# Editing a nanobody against a flavin reductase-like protein

The target is a flavin reductase-like domain-containing protein from Gammaproteobacteria: MYLLLGYSSISRMLQTSLGLKYMIDQSTIDLRKAFGNFATGITVITTVDNIGSPQGITVNSFSTVSLKPPLISWCIGREAKLFNLFKKTEYFAVNILSNNQRSVSELFASSKENKFSEQKWYHGAKNLPLLDNCACQFLCSTEHRYPGGDHLILIGRVMQINDNGYLPLIYHGGNYQELK

The starting binder is a 126-residue nanobody: EVQLVESGGGLVQPGGSLRLSCAASGFTFDQYAMYWVRQAPGKGLEWVATIMARGNITYYVDSVKGRFTISRDNAKKSLYLQMNSLRAEDTAVYYCARNVNPNTVILSDVLLNLYRGQGTLVTVSS

Predicted complex (target, then binder):
């Protein structure tokens, strides 16, 4: 007995050809692929840990929330290595990457050690790590934290903006793109 | 060169009002966010208010919200601070300011490198 229509990928394979895609399971429609239809920028979120060392993580979940007060949001996965750090951090910086910073995006999305030794960066207000050559940066205090399923939603109050006006790095359909 | 000249300070009783003015020159005034900052006797600089370049958005330190109004006239290259319901703790030298880095906007009490004038003294005393 077939219990879920989401397993229809077996049915599609029987209808379309001689078993070339038998095990494509429609019940696992790739929600990540569907979310990828919404083009985003790319950010590296930075803070310092309890011993003052710089830490950062690549996310594409940045969004604006409010002008008065000046609020932004972003999300961290509960399984991220830095989850417990951001669960407690009082301050963080949003580093909006420029179009020539794809390698920075990939580095801070990886499990590599010593990520900050491979990048030019400096300390800003509240000792926040700031990456060089970003399109724009927001230095934030953590305002709120909300549960969001398998993520934590962080709301930041913007304390300072550095806006270099560079073209941003774009992410769409799981790929890096260029503005035209 | 950047020049900022504050005026309008003076002695006023608690509950009174003052209007501060700042004449700006030496830069494209309408392209910059502008600030009022203050320094009370024996204290560091405190951020008071920010106004965005177009004048459409303003931010205030909590202690002055509802009492102070920052405004600008881009045609006259002038910045203003209307101060109402003044309190003794508002006693300070007030400075008109612009960030040295043209790419930086301050929205809270995280002060960095600022151009500022000589300031104008506001004394609130009975």
């Amino acid at each position: 007995m077939y219990l879920l229509l989401g397993y229809s990928s077996i049915s599609r394979m029987l209808q379309t050809s001689l078993g070339l895609k038998y095990m494509i399971d429609q019940s696992t429609i790739d929600l990540r692929k569907a979310f990828g239809n919404f083009a985003t920028g790319i950010t590296v979120i930075t803070t310092v840990d309890n011993i003052g060392s710089p830490q950062g993580i690549t996310v594409n979940s940045f969004s604006t929330v409010s002008l008065k007060p000046p609020l932004i949001s972003w999300c961290i996965g509960r399984e991220a290595k830095l989850f417990n750090l951001f669960k407690k951090t009082e301050y963080f910086a949003v580093n909006i990457l420029s179009n020539n910073q794809r390698s920075v995006s990939e580095l801070f999305a990886s499990s590599k050690e010593n990520k900050f030794s491979e990048q030019k960066w400096y300390h800003g207000a509240k000792n926040l790590p700031l990456l060089d050559n970003c399109a724009c940066q927001f230095l934030c205090s953590t305002e709120h934290r909300y549960p969001g399923g398998d993520h934590l939603i962080l709301i930041g109050r913007v304390m300072q903006i550095n806006d270099n006006g560079y073209l941003p790095l774009i992410y769409h359909g799981g790929n890096y793109q260029e503005l035209k | 060169e950047v020049q900022l000249v504050e005026s309008g300070g003076g002695l006023v009783q608690p509950g009174g009002s003052l209007r501060l003015s700042c004449a700006a020159s030496g830069f494209t005034f309408d392209q910059y966010a502008m600030y009022w900052v203050r320094q009370a006797p024996g204290k560091g600089l405190e951020w008071v208010a920010t106004i965005m370049a177009r004048g459409n958005i303003t931010y205030y330190v909590d202690s002055v919200k509802g009492r102070f109004t920052i405004s600008r006239d881009n045609a006259k290259k002038s910045l203003y601070l209307q101060m109402n319901s003044l309190r003794a703790e508002d006693t300070a030298v007030y400075y008109c300011a612009r960030n040295v880095n043209p790419n930086t906007v301050i929205l809270s009490d995280v002060l960095l490198n600022l151009y500022r004038g000589q300031g104008t003294l506001v004394t609130v005393s009975s």

Every structure and binding change described here is a computer prediction, not a laboratory observation. Residues are numbered sequentially along each chain, without an antibody numbering scheme.

## The site

The nanobody's CDR3 loop lies along a target strand, where binder residues N103, V105 and L107 form backbone-to-backbone hydrogen bonds with target D163, I161 and M159, respectively. Alongside, CDR2 meets a target loop carrying L67, K68 and P70. Each round edits the best design so far, called the current lead.

## CDR3 along the target strand

Round 1: how do S108A and L112Q affect binding?

Prediction: Positively, most likely. Binder A108 keeps serine's contact with target M159 and adds a backbone hydrogen bond to it. Binder L112 only grazes target Q160, whereas Q112 hydrogen-bonds to it, as suits a meeting of polar amides. Either edit could account for the gain, and both enter the current lead.

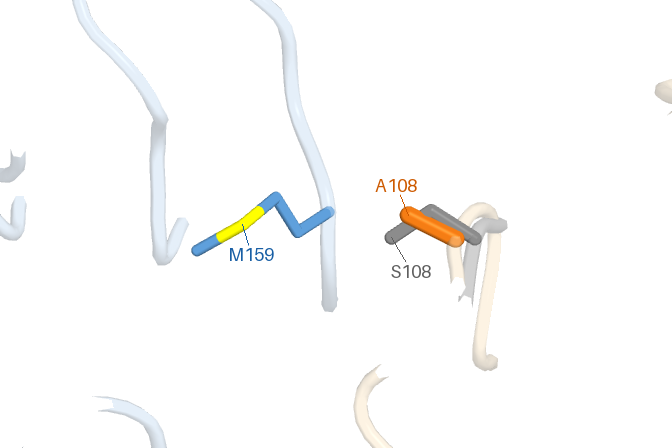
Binder edit S108A beside target M159, with the old side chain gray, the new one orange and the target blue. Dashes in these pictures mark polar contacts in a single prediction; the discussion ignores those that don't recur across predictions.

Round 2: with T58Y, Y59F and L107F, does the nanobody bind more or less tightly than the current lead?

Prediction: Far less tightly. Binder Y58 lies against target K68, which threonine only brushes, but F59 lacks the hydroxyl of tyrosine and loses the hydrogen bond to target L67's backbone. Binder F107 keeps contact with target V158 and I161 but trades P70 for M159, while neighboring A108 loses its new backbone bond. The bulky ring may disturb the strand pairing. All three edits are dropped.

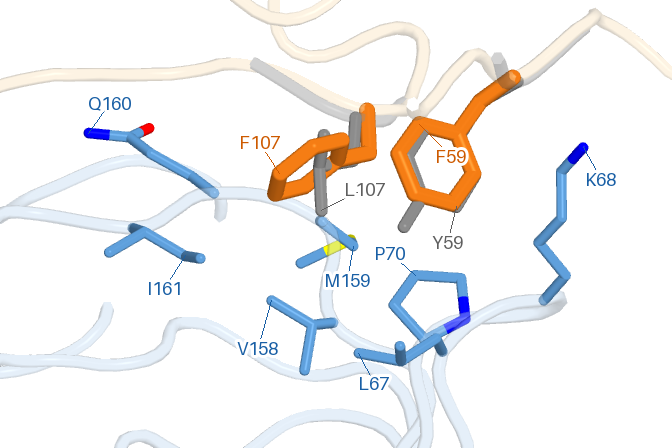
Binder edits L107F and Y59F with target L67, K68, P70 and V158 through I161.

Round 3: is binding up, down or flat after N103R and Q112P?

Prediction: Down. Binder R103 preserves asparagine's contacts with target D163 and also engages N164. Binder P112, however, gives up the hydrogen bond to target Q160. That loss, or proline's restriction of the backbone, may outweigh what arginine adds. The current lead stays.

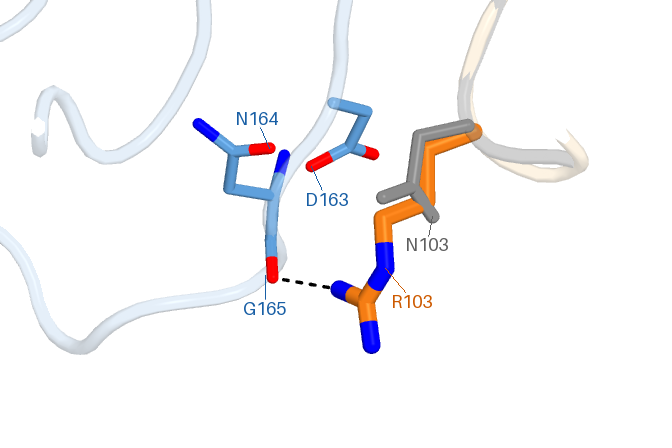
Binder edit N103R beside target D163, N164 and G165.

## The hydrophobic patch and its neighbors

Round 4: what is the impact of I57E, L107F and Q112K?

Prediction: Strongly negative, most likely. In the current lead, binder I57 skims target L67, L107 nestles against target P70, V158 and I161, and Q112 bonds to target Q160. The variant cannot be placed reliably on the target, so its contacts cannot tell us whether the ring or the new charges are responsible. It is set aside.

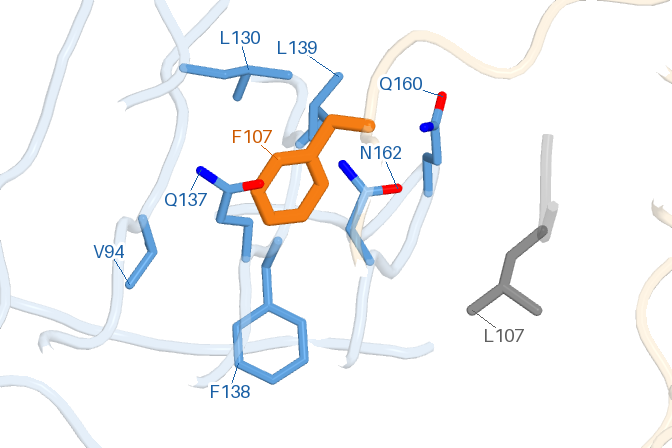
Binder edit L107F, overlaid on the earlier design's pose, with target residues including V94, L130, F138 and L139.

Round 5: do Y59D and T104R tighten or loosen binding?

Prediction: They loosen it greatly. Aspartate removes the binder ring that rests on target P70, and arginine replaces a compact threonine that touches target Q160 and hydrogen-bonds to N162. No dependable arrangement emerges, so a poor fit for these charged groups is only an inference. Neither edit is kept.

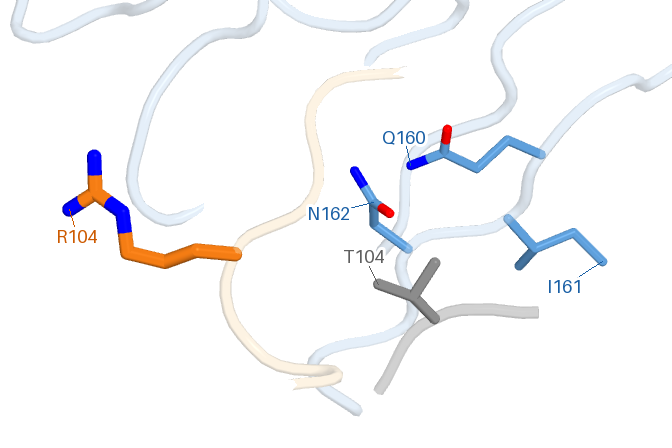
Binder edit T104R, overlaid on the earlier design's pose, with target Q160, I161 and N162.

Round 6: does binding rise, fall or hold after L107V and A108I?

Prediction: It falls sharply. Both original binder residues pair with the backbone of target M159, and where their replacements sit is uncertain. Valine and isoleucine generally suit strands, but here valine may be too short to reach the hydrophobic patch, or isoleucine too large for alanine's place. The current lead is unchanged.

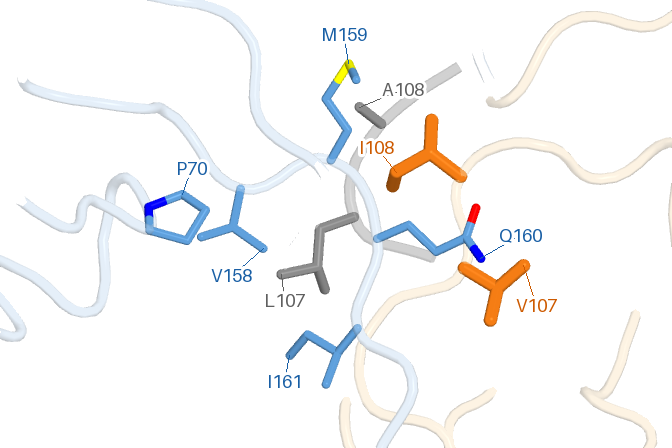
Binder edits L107V and A108I, overlaid on the earlier design's pose, with target P70 and V158 through I161.

Round 7: how would you describe the effect of Y59P, L107F and V110T?

Prediction: Very negative, most likely. Proline cannot reproduce binder Y59's reach to target L67, and phenylalanine again enlarges position 107. Threonine introduces a hydroxyl where binder V110 meets the nonpolar target residues A125 and M159. Any of these could hurt, but the modelled complex is too uncertain to say which. None is carried forward.

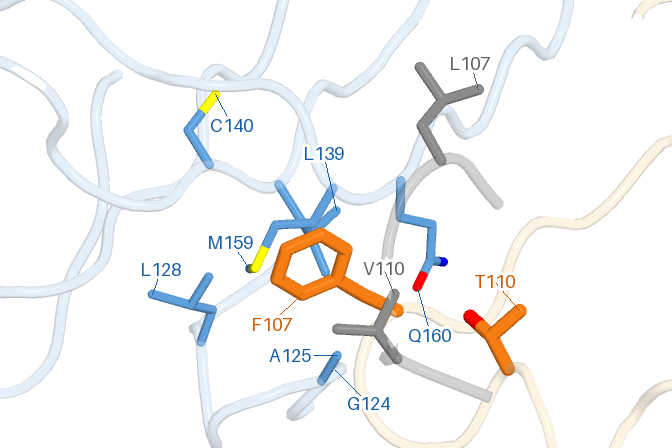
Binder edits L107F and V110T, overlaid on the earlier design's pose, with target residues including A125, L128, L139 and M159.

## The strand around target I161

Round 8: is binding stronger or weaker with Q31K, T104I and V105I?

Prediction: Much weaker. Binder Q31, in CDR1, has no stable contact to lose. Isoleucine at 104 removes the hydroxyl available to bond with target N162, while at 105 it adds bulk where the binder backbone pairs with target I161. The CDR3 edits are the likelier causes, though there is no trustworthy new structure to check. The variant is discarded.

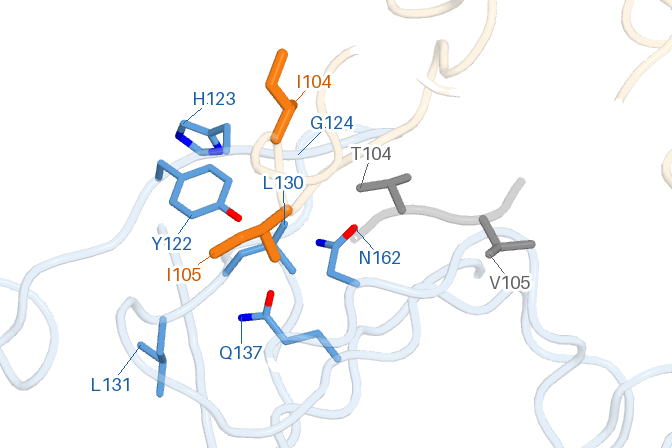
Binder edits T104I and V105I, overlaid on the earlier design's pose, with target residues including Y122, L130, Q137 and N162.

Round 9: up, down or flat with Y59L, N103L and V105S?

Prediction: Far down. The original binder residues hydrogen-bond to the backbones of target L67, D163 and I161, respectively, and the variant finds no clear position. Backbone pairing can in principle survive a side-chain swap, but serine favors an extended shape less than valine does, and leucine at 59 has no hydroxyl to offer. Both are possible explanations, and the current lead stands.

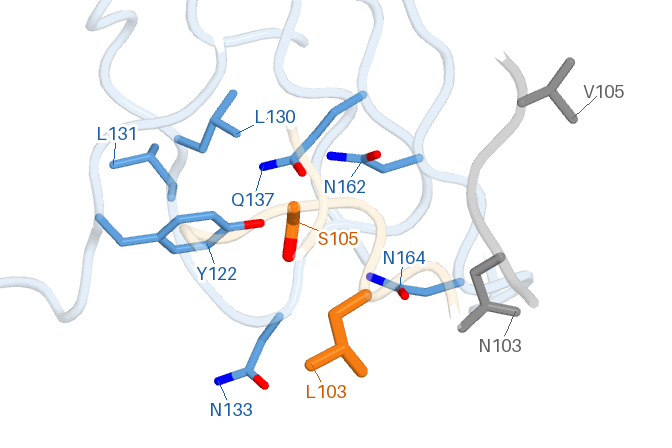
Binder edits N103L and V105S, overlaid on the earlier design's pose, with target residues including L131, N133, N162 and N164.

## The surface at target A125 and M159

Round 10: what do Y59L and V110M do to binding?

Prediction: They most likely harm it severely. Methionine remains hydrophobic but is longer and more flexible than binder V110, which sits against target A125 and M159. The new contacts are unresolved, and losing tyrosine's hold on target L67 and P70 might explain the result by itself. Both edits are left behind.

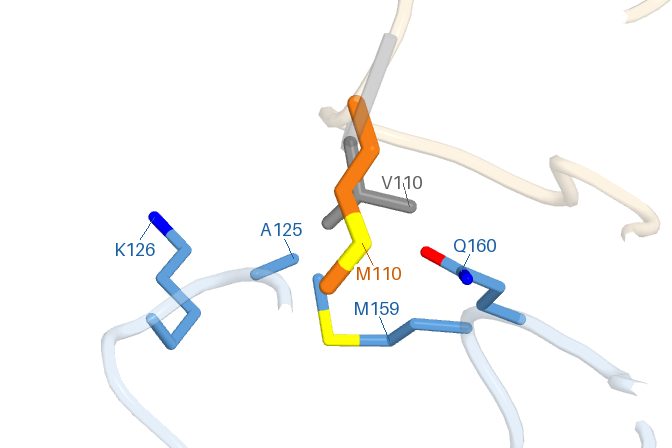
Binder edit V110M with target A125, K126, M159 and Q160.

Round 11: does a variant with Y59L, I106Y and V110W hold the target more or less firmly?

Prediction: Far less firmly. Large aromatic groups replace binder I106, which lightly touches target M159, and V110, which rests on A125 and M159. Crowding is plausible, but the variant's placement is unreliable. Since Y59L is present again, the rings cannot be singled out. The current lead remains.

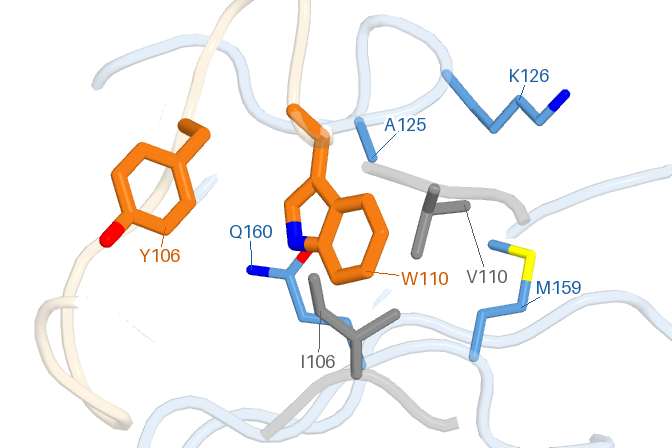
Binder edits V110W and I106Y, overlaid on the earlier design's pose, with target A125, K126, M159 and Q160.

## Across the site, from target K68 to N164

Round 12: which way does binding move after I57L, N103R and D109N?

Prediction: Up. Binder L57 settles against target K68, whereas isoleucine only skims L67. Binder R103 retains the contacts with target D163 and adds a hydrogen bond to N164's backbone; its positive charge may also suit the acidic D163. Binder position 109 has no lasting contact before or after, though it loses a negative charge.

N103R also appears in round 3, which hints that Q112P is the problem there, but neither round isolates it. All three edits join the current lead.

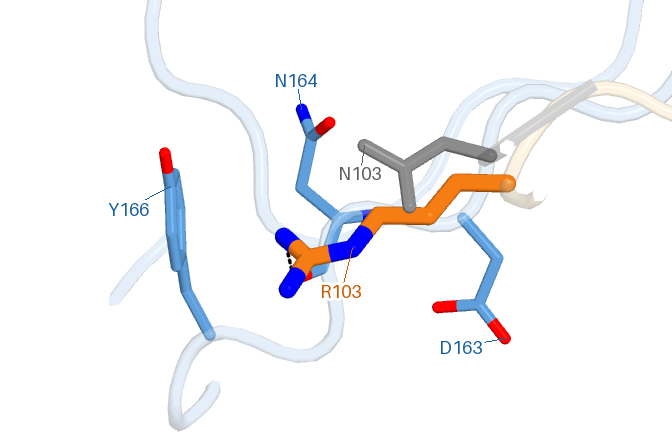
Binder edit N103R beside target D163, N164 and Y166.

Round 13: what effect do I106R and L107M have?

Prediction: A strongly negative one, most likely. In the current lead, binder I106 leans on target Q160, and L107 on target P70, V158 and M159. Arginine brings charge to this stretch, and methionine swaps leucine's branched shape for a flexible chain. Either might spoil the fit, but no convincing complex is available to show it. Neither is retained.

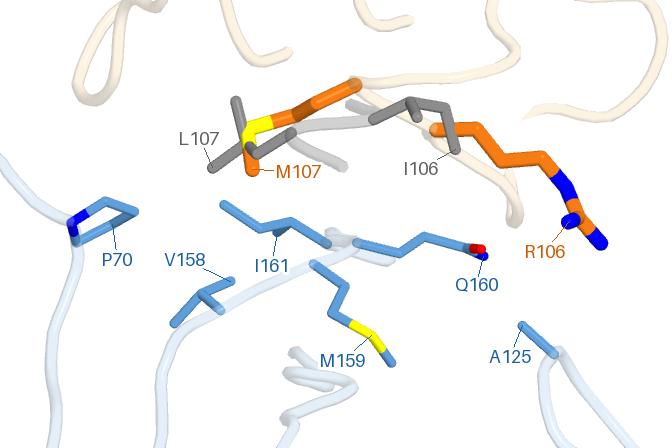
Binder edits L107M and I106R with target P70, A125 and V158 through I161.

## CDR1 and CDR2

Round 14: is binding tighter or looser with D30S and Q31K?

Prediction: About the same. These binder CDR1 positions have no persistent target contact in either version, which probably explains why a shift toward positive charge matters so little. The current lead is kept.

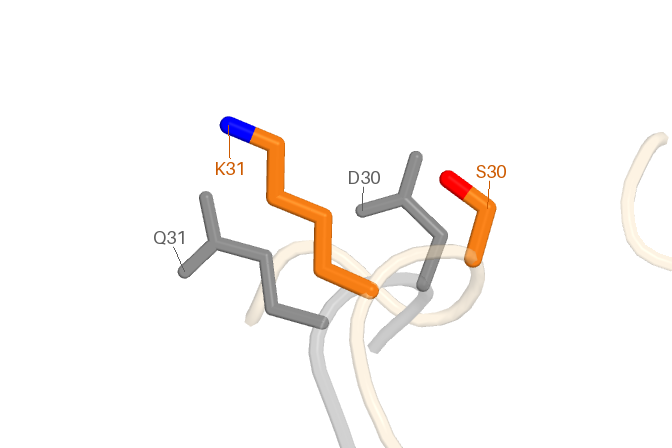
Binder edits D30S and Q31K, with no target residue near enough to draw.

Round 15: up, down or flat after L57I and Y59F?

Prediction: Down. Binder I57 only brushes target K68, where leucine makes fuller contact. Binder F59 still rests on target P70 but loses both the K68 contact and the hydrogen bond to L67. A new contact between binder Q112 and target A125 apparently fails to compensate. Either edit could contribute, and both are dropped.

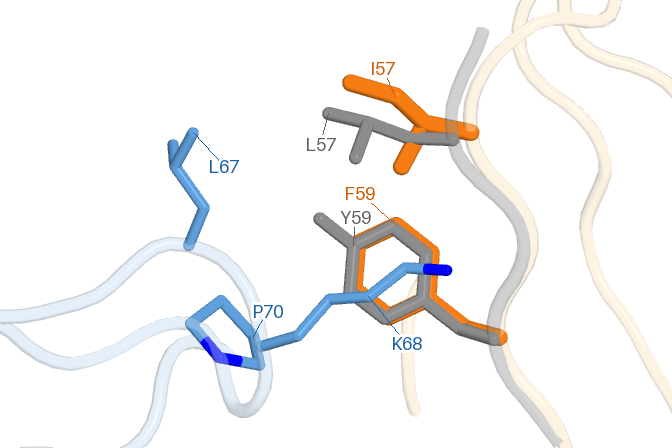
Binder edits Y59F and L57I with target L67, K68 and P70.

## The whole interface

The best design comes from round 12 and carries I57L, N103R, S108A, D109N and L112Q. It is predicted to bind far better than the starting nanobody, with a confidently modelled interface.

Its sequence is: EVQLVESGGGLVQPGGSLRLSCAASGFTFDQYAMYWVRQAPGKGLEWVATIMARGNLTYYVDSVKGRFTISRDNAKKSLYLQMNSLRAEDTAVYYCARNVNPRTVILANVLQNLYRGQGTLVTVSS

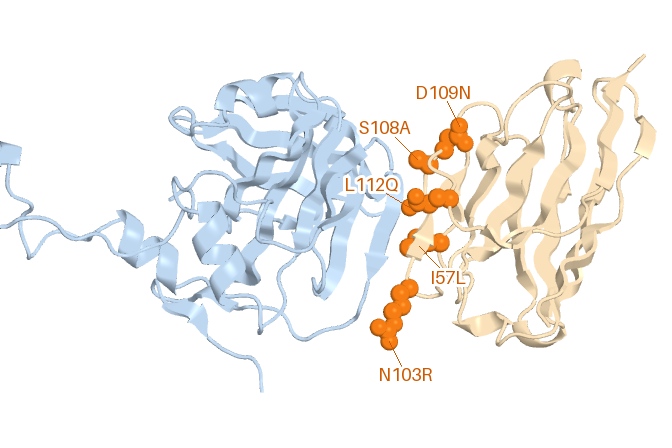
The final complex, with the target pale blue, the binder pale orange and side chains that differ from the start as orange spheres.

## What this target wants from a binder

The predictions favor a CDR3 whose backbone pairs with target M159, I161 and D163 through binder positions 103, 105, 107 and 108. Along it, they favor leucine at 107 against the hydrophobic patch, a small alanine at 108, and aliphatic V105, I106 and V110. Polar side chains supply further hydrogen bonds: binder R103 to target N164, T104 to target N162, and Q112 to target Q160. In CDR2, they favor leucine at 57 against target K68, a backbone bond from T58 to that same lysine, and tyrosine at 59, with a ring for target P70 and a hydroxyl for L67's backbone.

Avoid replacing binder Y59 or L107: every variant that does so is predicted to bind less well, even when the substitution is conservative. Variants altering T104, V105, I106 or V110 also fare poorly. Because the edits always come in groups, these preferences describe a favored combination, and the contribution of any single residue remains an inference.